Client: An arginine stands out among the small and oily residues at this site on the phosphotransferase system HPr enzyme.

The target is: MLERELIVSNRLGLHARATAKLVQTLSSFRANATLAAKGREVNAKSIMGVMLLAAGQGTSVMVRLDGEDEAEALQALVDLFERRFDEDS

My starting nanobody is: QVQLVESGGGMVQPGGSLRLSCAASGFSVSDADLSWVRRAPGKGPEWVSYIDDEEDIILYADSVKGRFTISRDNAKNTLYLQMNSLKPEDTALYYCARLLDDEGNPFYWGQGTQVTVSS

A model of the two together, with the target as the first chain:
Amino acid sequence: MLERELIVSNRLGLHARATAKLVQTLSSFRANATLAAKGREVNAKSIMGVMLLAAGQGTSVMVRLDGEDEAEALQALVDLFERRFDEDS
Amino acid sequence: QVQLVESGGGMVQPGGSLRLSCAASGFSVSDADLSWVRRAPGKGPEWVSYIDDEEDIILYADSVKGRFTISRDNAKNTLYLQMNSLKPEDTALYYCARLLDDEGNPFYWGQGTQVTVSS
Repeated sequence: MLERELIVSNRLGLHARATAKLVQTLSSFRANATLAAKGREVNAKSIMGVMLLAAGQGTSVMVRLDGEDEAEALQALVDLFERRFDEDS
Repeated sequence: QVQLVESGGGMVQPGGSLRLSCAASGFSVSDADLSWVRRAPGKGPEWVSYIDDEEDIILYADSVKGRFTISRDNAKNTLYLQMNSLKPEDTALYYCARLLDDEGNPFYWGQGTQVTVSS
């Protein structure tokens, strides 16, 4: 099981399209995935779940990954956050 | 005014198939990020599937992958969910939803259509 704190840096935060990219990224891996922020913990493979975090720009989220491919999943998620979900700001 | 009207639900035996429809008005389905969401008796909402406005991203919950297919018909302004190999745990009220996007369009739900899978 891996845990990592990530910062939401794109201007709109985890809105519909950014959330979809996060879910798409994690769904290619077998690891179980959760995100936690603002006192909530949600299934990171669920668009509805992740949107309920209401994680705006600057929000710290804790990702928890548990599975045989957890390291690869973490790297993919880190890369997505570093690209700011492929958004211009 | 934005409206979403779901239909196509019903009773079906396990292993059966249904196709749900969601007729949209007040916006074009080709311009929206859309989802199917379901609510089983006594449970909260569960996301099922997503399609973006460009059809570059199509997603499914693990519980329905390989069995359900989301699609849309822009000429009819309608979103679909093809449900195959239905199981009793798929029993739920199914909603289509327009998700909040980066253009500020609001999150919106229809009234739902009931799917019951029982022998």

Consultant: That is target R17, which forms salt bridges with binder D52 and D53. Nearby, the binder's framework covers target S46, I47 and M48. Numbering is sequential, without an antibody scheme. All structures and binding outcomes here are computed, not measured.

Client: The first step is I57→Y/L99→M. Binder I57, in CDR2, touches target K21 and Q24; L99, in CDR3, touches target A16 and M51. Would binding be expected to rise or fall?

Consultant: Fall, most likely. The variant has no reliable placement, so contacts cannot say why.

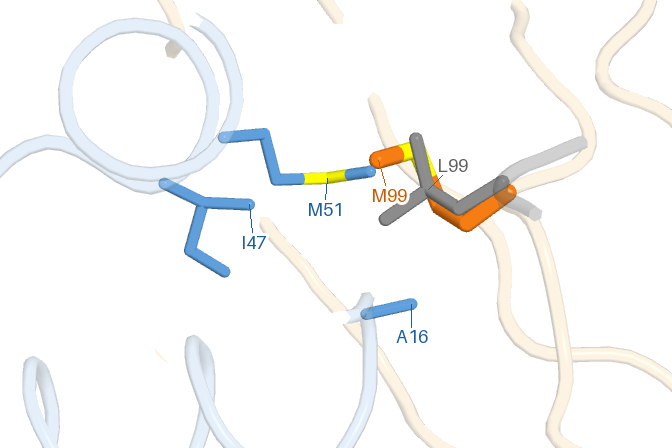
L99→M, overlaid on the earlier pose near target A16, I47 and M51, with the old side chain gray, the new orange and the target blue. In every panel, a dashed line is a polar contact in that particular model; some don't hold up in repeat predictions, and the text doesn't count them.

Client: Should Y50→F/I57→N/D102→S help? Besides I57, it alters Y50, against target A20 and I47, and D102, against target L12 and H15.

Consultant: No, expect a decline. The pose is uncertain, and no single replacement can be blamed.

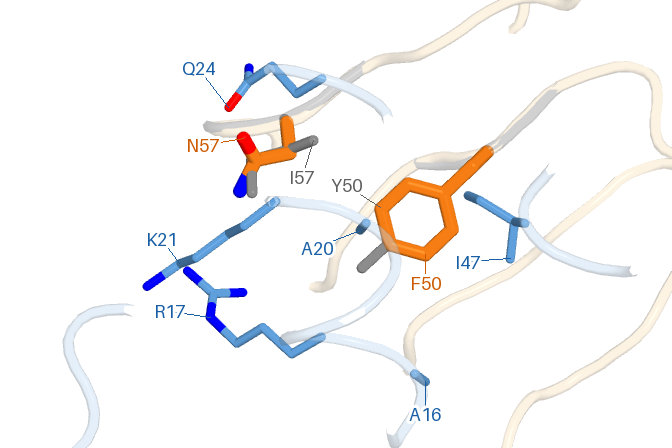
Y50→F/I57→N, overlaid on the earlier pose near target A20, K21, Q24 and I47.

Client: Does D33→L/L100→G at least match the start? D33, in CDR1, grazes target A16 and R17; L100 makes a backbone hydrogen bond with that alanine.

Consultant: It is predicted to surpass it by far, and becomes the working design. L33 rests against target A16 and R17, while G100 loses the bond and only skims target A16 and M51. Leucine plausibly suits the alanine's methyl and the arginine's carbon stem, though either replacement could drive the gain.

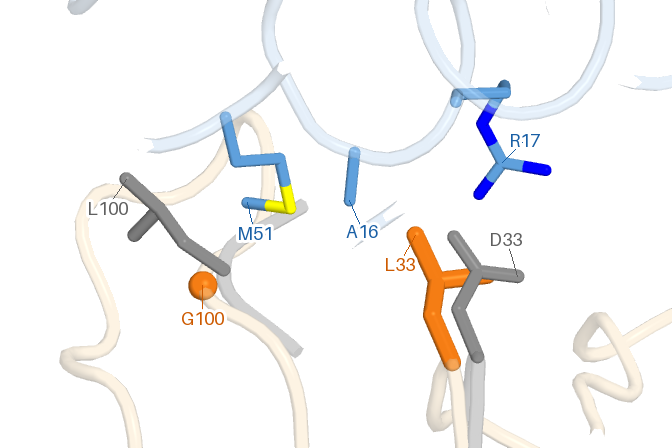
D33→L/L100→G beside target A16, R17 and M51.

Client: Binder I57 now touches target A20 and Q24. Would I57→M be expected to raise or lower binding?

Consultant: Probably neither, so I57 stays. Methionine also reaches target K21, but its flexibility may offset that contact.

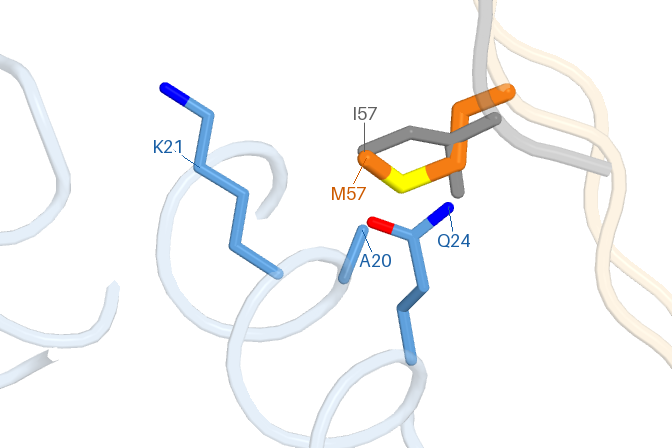
I57→M beside target A20, K21 and Q24.

Client: Should I57→F improve on that same isoleucine?

Consultant: No, binding is predicted to weaken. Phenylalanine meets the same target residues as methionine; perhaps a rigid ring fits this helix face less comfortably.

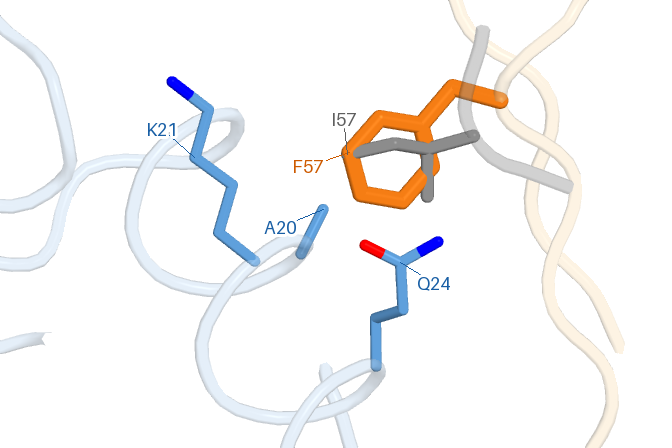
I57→F beside target A20, K21 and Q24.

Client: Does L33→I/I57→T/F107→I keep up with the working design? L33 touches target A16 and R17, I57 target A20 and Q24, and F107 target M48.

Consultant: No, it likely falls short. I33 keeps its partners, but T57 only brushes target Q24, I107 only brushes target M51, and binder L59 leaves target V23. Lost packing may outweigh new salt bridges from binder D52 and E54 to target R17.

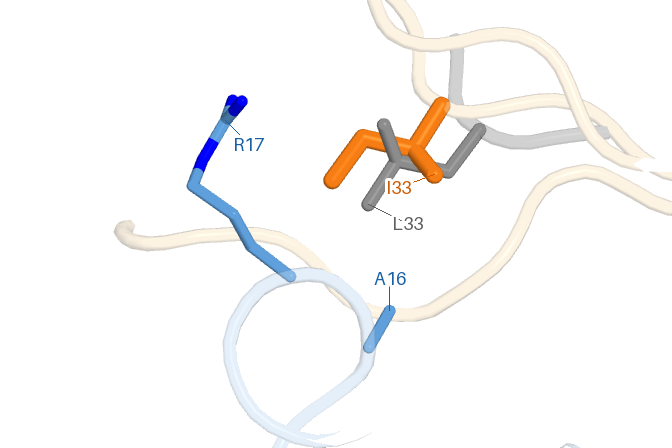
L33→I, from the combined variant, beside target A16 and R17.

Client: And L33→I alone, at that A16 and R17 patch of the target: does the prediction go up or down?

Consultant: Down, most likely. Both contacts persist and the same salt bridges appear, so I suspect shape: isoleucine branches closer to the backbone than leucine.

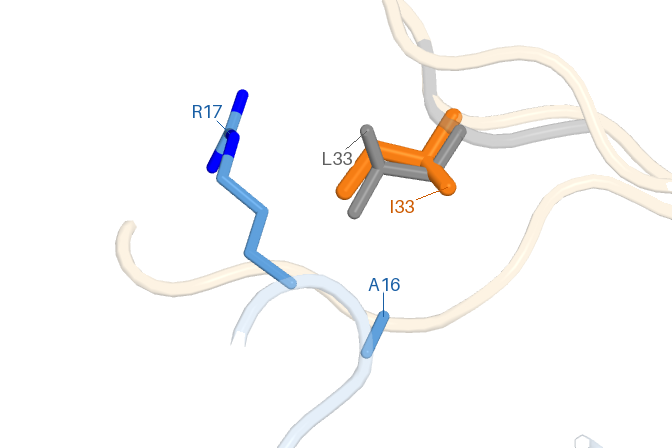
L33→I beside target A16 and R17.

Client: Would L99→A/G100→D be an improvement? L99 rests on target A16; G100 skims target A16 and M51.

Consultant: Expect no meaningful change; neither is kept. Both new residues graze target A16, and A99 also target M51. Binder D101 gains a salt bridge to target R17 while D102 leaves target L12, so gains and losses may cancel.

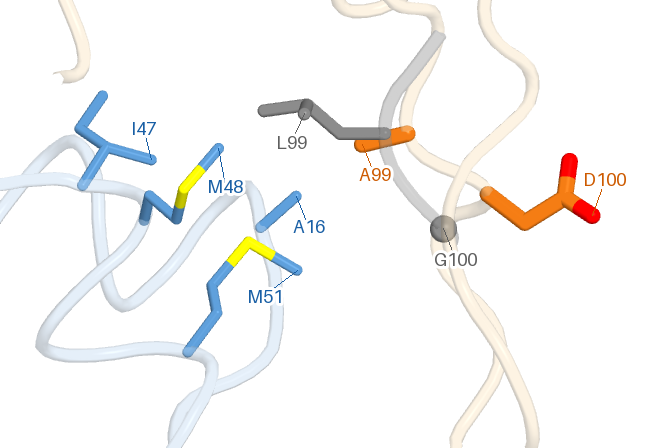
L99→A/G100→D beside target A16, I47, M48 and M51.

Client: Does L99→E, replacing that leucine on target A16, hold the working design's level?

Consultant: No, it is predicted to fall far short. Glutamate still touches the alanine, but binder W109 loses target M48. A charge is probably costly in such oily surroundings.

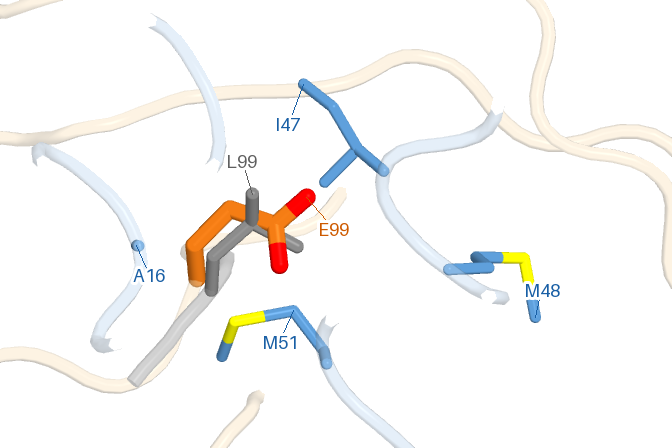
L99→E beside target A16, I47, M48 and M51.

Client: Which way would Y50→W/I57→L/L99→Y move predicted binding? Y50 lies against target A20 and I47, I57 against target A20 and Q24, and L99 against target A16.

Consultant: Sharply down, most likely, with no dependable pose. The larger rings may crowd the interface.

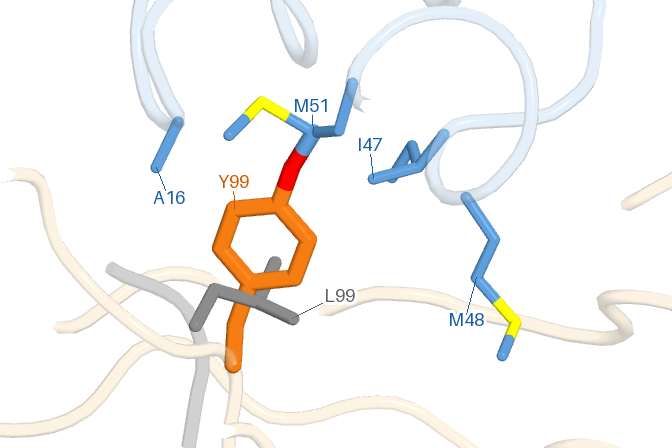
L99→Y beside target A16, I47, M48 and M51.

Client: Should we expect a gain from L33→R/Y50→P? L33 covers target A16 and R17, and Y50 target A20 and I47.

Consultant: No, expect a steep decline. No clear pose emerges. Arginine could repel target R17, and proline removes an aromatic ring and could distort the binder's strand.

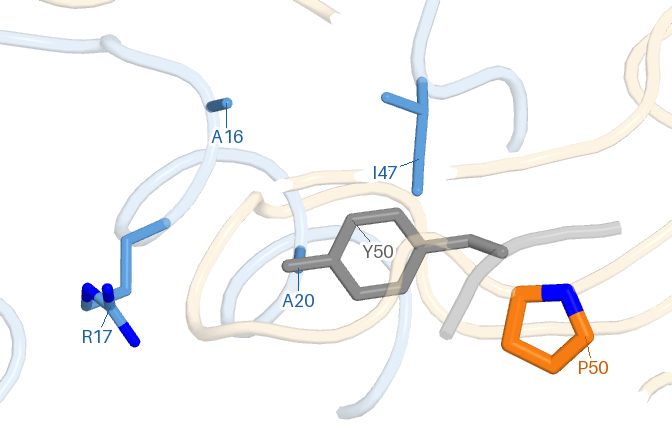
Y50→P, overlaid on the earlier pose near target A16, R17, A20 and I47.

Client: Is L59→V/L99→D at least as good as the working design? L59, in CDR2, spans target A20, V23 and Q24; L99 meets target A16.

Consultant: No, it is predicted to be far worse, and cannot be placed reliably. Aspartate may repeat glutamate's problem, and valine may lack reach.

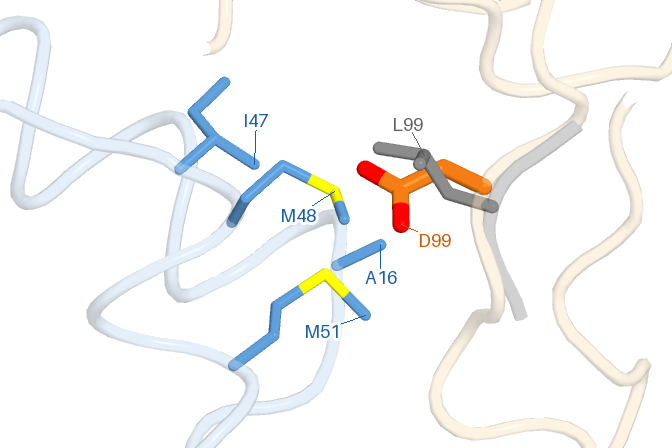
L99→D, overlaid on the earlier pose near target A16, I47, M48 and M51.

Client: Would D53→L/L99→F be expected to strengthen or weaken binding? D53 pairs with target R17, and L99 touches target A16.

Consultant: Weaken it greatly, by prediction. The salt bridge disappears, and although F99 reaches target A16 and I47, binder L33 loses target R17 and W109 loses target M48. Both lost charge and added bulk could contribute.

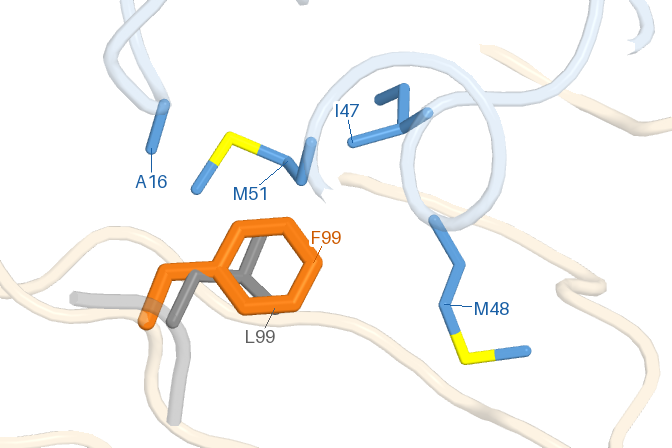
L99→F beside target A16, I47, M48 and M51.

Client: Should L59→H help, where leucine spans target A20, V23 and Q24?

Consultant: No, expect a large drop. The pose is unresolved, but a polar ring probably suits that largely nonpolar patch poorly.

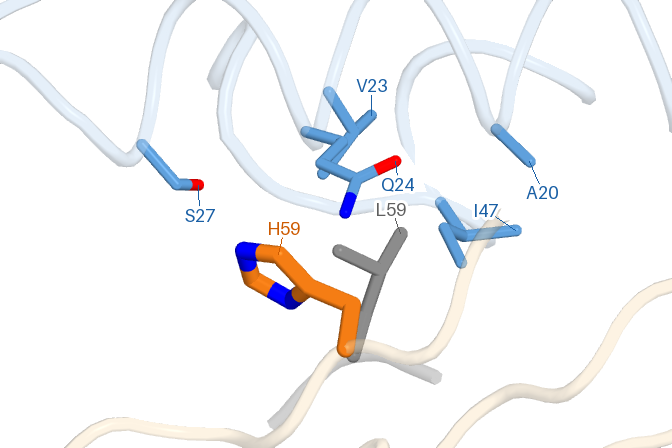
L59→H beside target A20, V23, Q24, S27 and I47.

Client: Binder V29, in CDR1, has no lasting target contact. Does V29→F measure up to the working design?

Consultant: Yes, it is predicted to surpass it, and is carried forward. F29 makes no lasting contact either, so the interface offers no explanation; it might steady the loop.

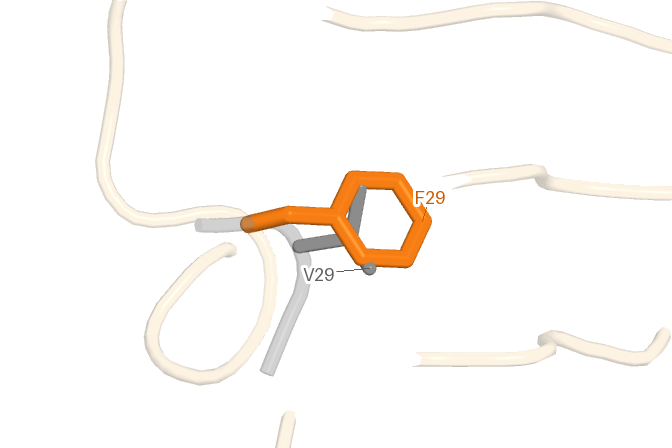
V29→F, with no target residue close enough to draw.

Client: Would L33→Y/E54→R/G100→L be predicted to raise or lower binding? L33 touches target A16 and R17, E54 has no steady partner, and G100 skims target A16 and M51.

Consultant: Lower it greatly, most likely. Y33 keeps both contacts and L100 restores the backbone bond to target A16, but R54 brings positive charge near target R17. The target's arginine trades binder D53 for D52 and D56. Repulsion is plausible, though not isolated.

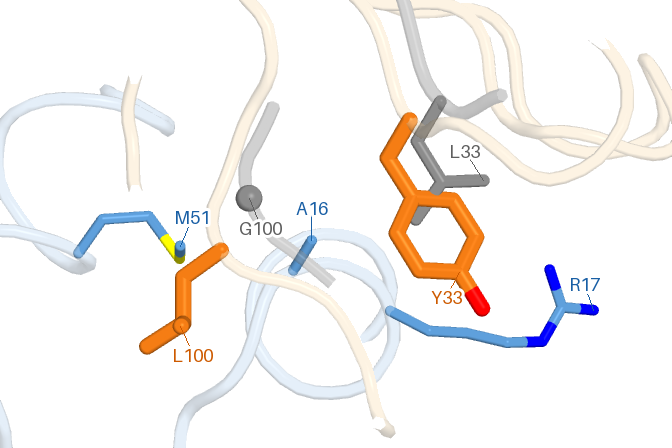
L33→Y/G100→L beside target A16, R17 and M51.

Client: Should L99→I/E103→P/G104→E improve the binder? L99 touches target A16; the other two CDR3 residues have no steady target contact.

Consultant: Yes, improvement is expected, and all three are kept. I99 retains target A16, while P103 and E104 still lack steady contacts. Binder P106 gains target M51 and F107 gains target M48 and M51, as D102 leaves target L12. Together, the replacements may reshape the loop toward the methionines.

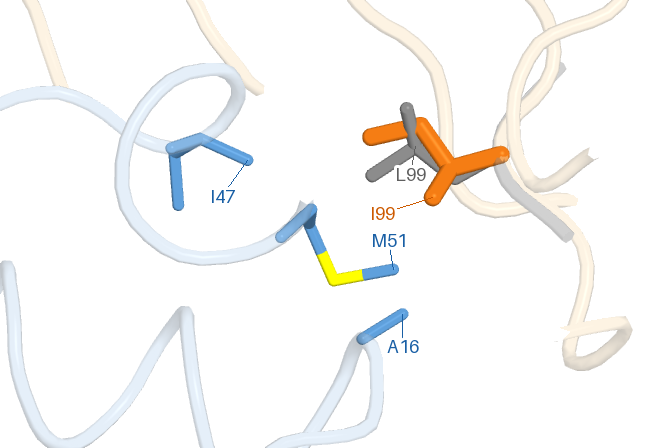
L99→I beside target A16, I47 and M51.

Client: Which design comes out best?

Consultant: The one carrying V29→F/D33→L/L99→I/L100→G/E103→P/G104→E, predicted to bind far better than the start, with a confidently modelled interface.

Its sequence is: QVQLVESGGGMVQPGGSLRLSCAASGFSFSDALLSWVRRAPGKGPEWVSYIDDEEDIILYADSVKGRFTISRDNAKNTLYLQMNSLKPEDTALYYCARIGDDPENPFYWGQGTQVTVSS

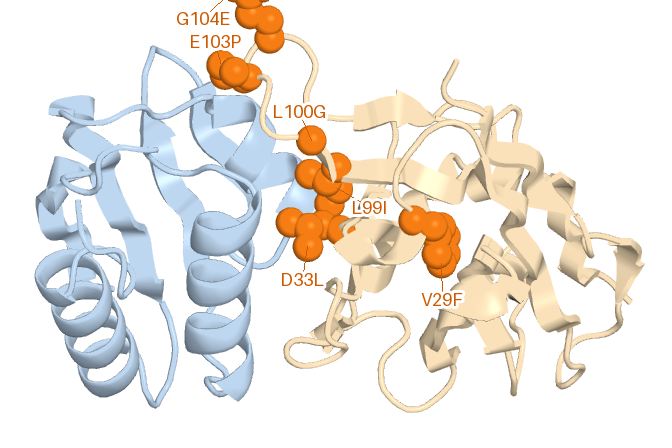
The final complex, with the target pale blue, the binder pale orange and changed side chains as orange spheres.

Client: So what does this target want?

Consultant: The predictions favor fitted nonpolar packing beside a salt bridge. At target R17, they favor binder D53 for charge and L33 for packing. Binder Y50 and the aliphatic I57 and L59 together cover target A20, V23, Q24 and I47, and an aliphatic residue at binder position 99 meets target A16. Binder V37, P45, W47, P106 and F107 supply nonpolar surface for target S46, I47, M48 and M51. Loop residues outside the interface, such as binder F29, can also help.

On the binder, the predictions disfavor isoleucine at 33, phenylalanine at 57, histidine at 59 and glutamate at 99. Less certainly, since these come only in combinations, they disfavor rings at 99 and positive charge near target R17.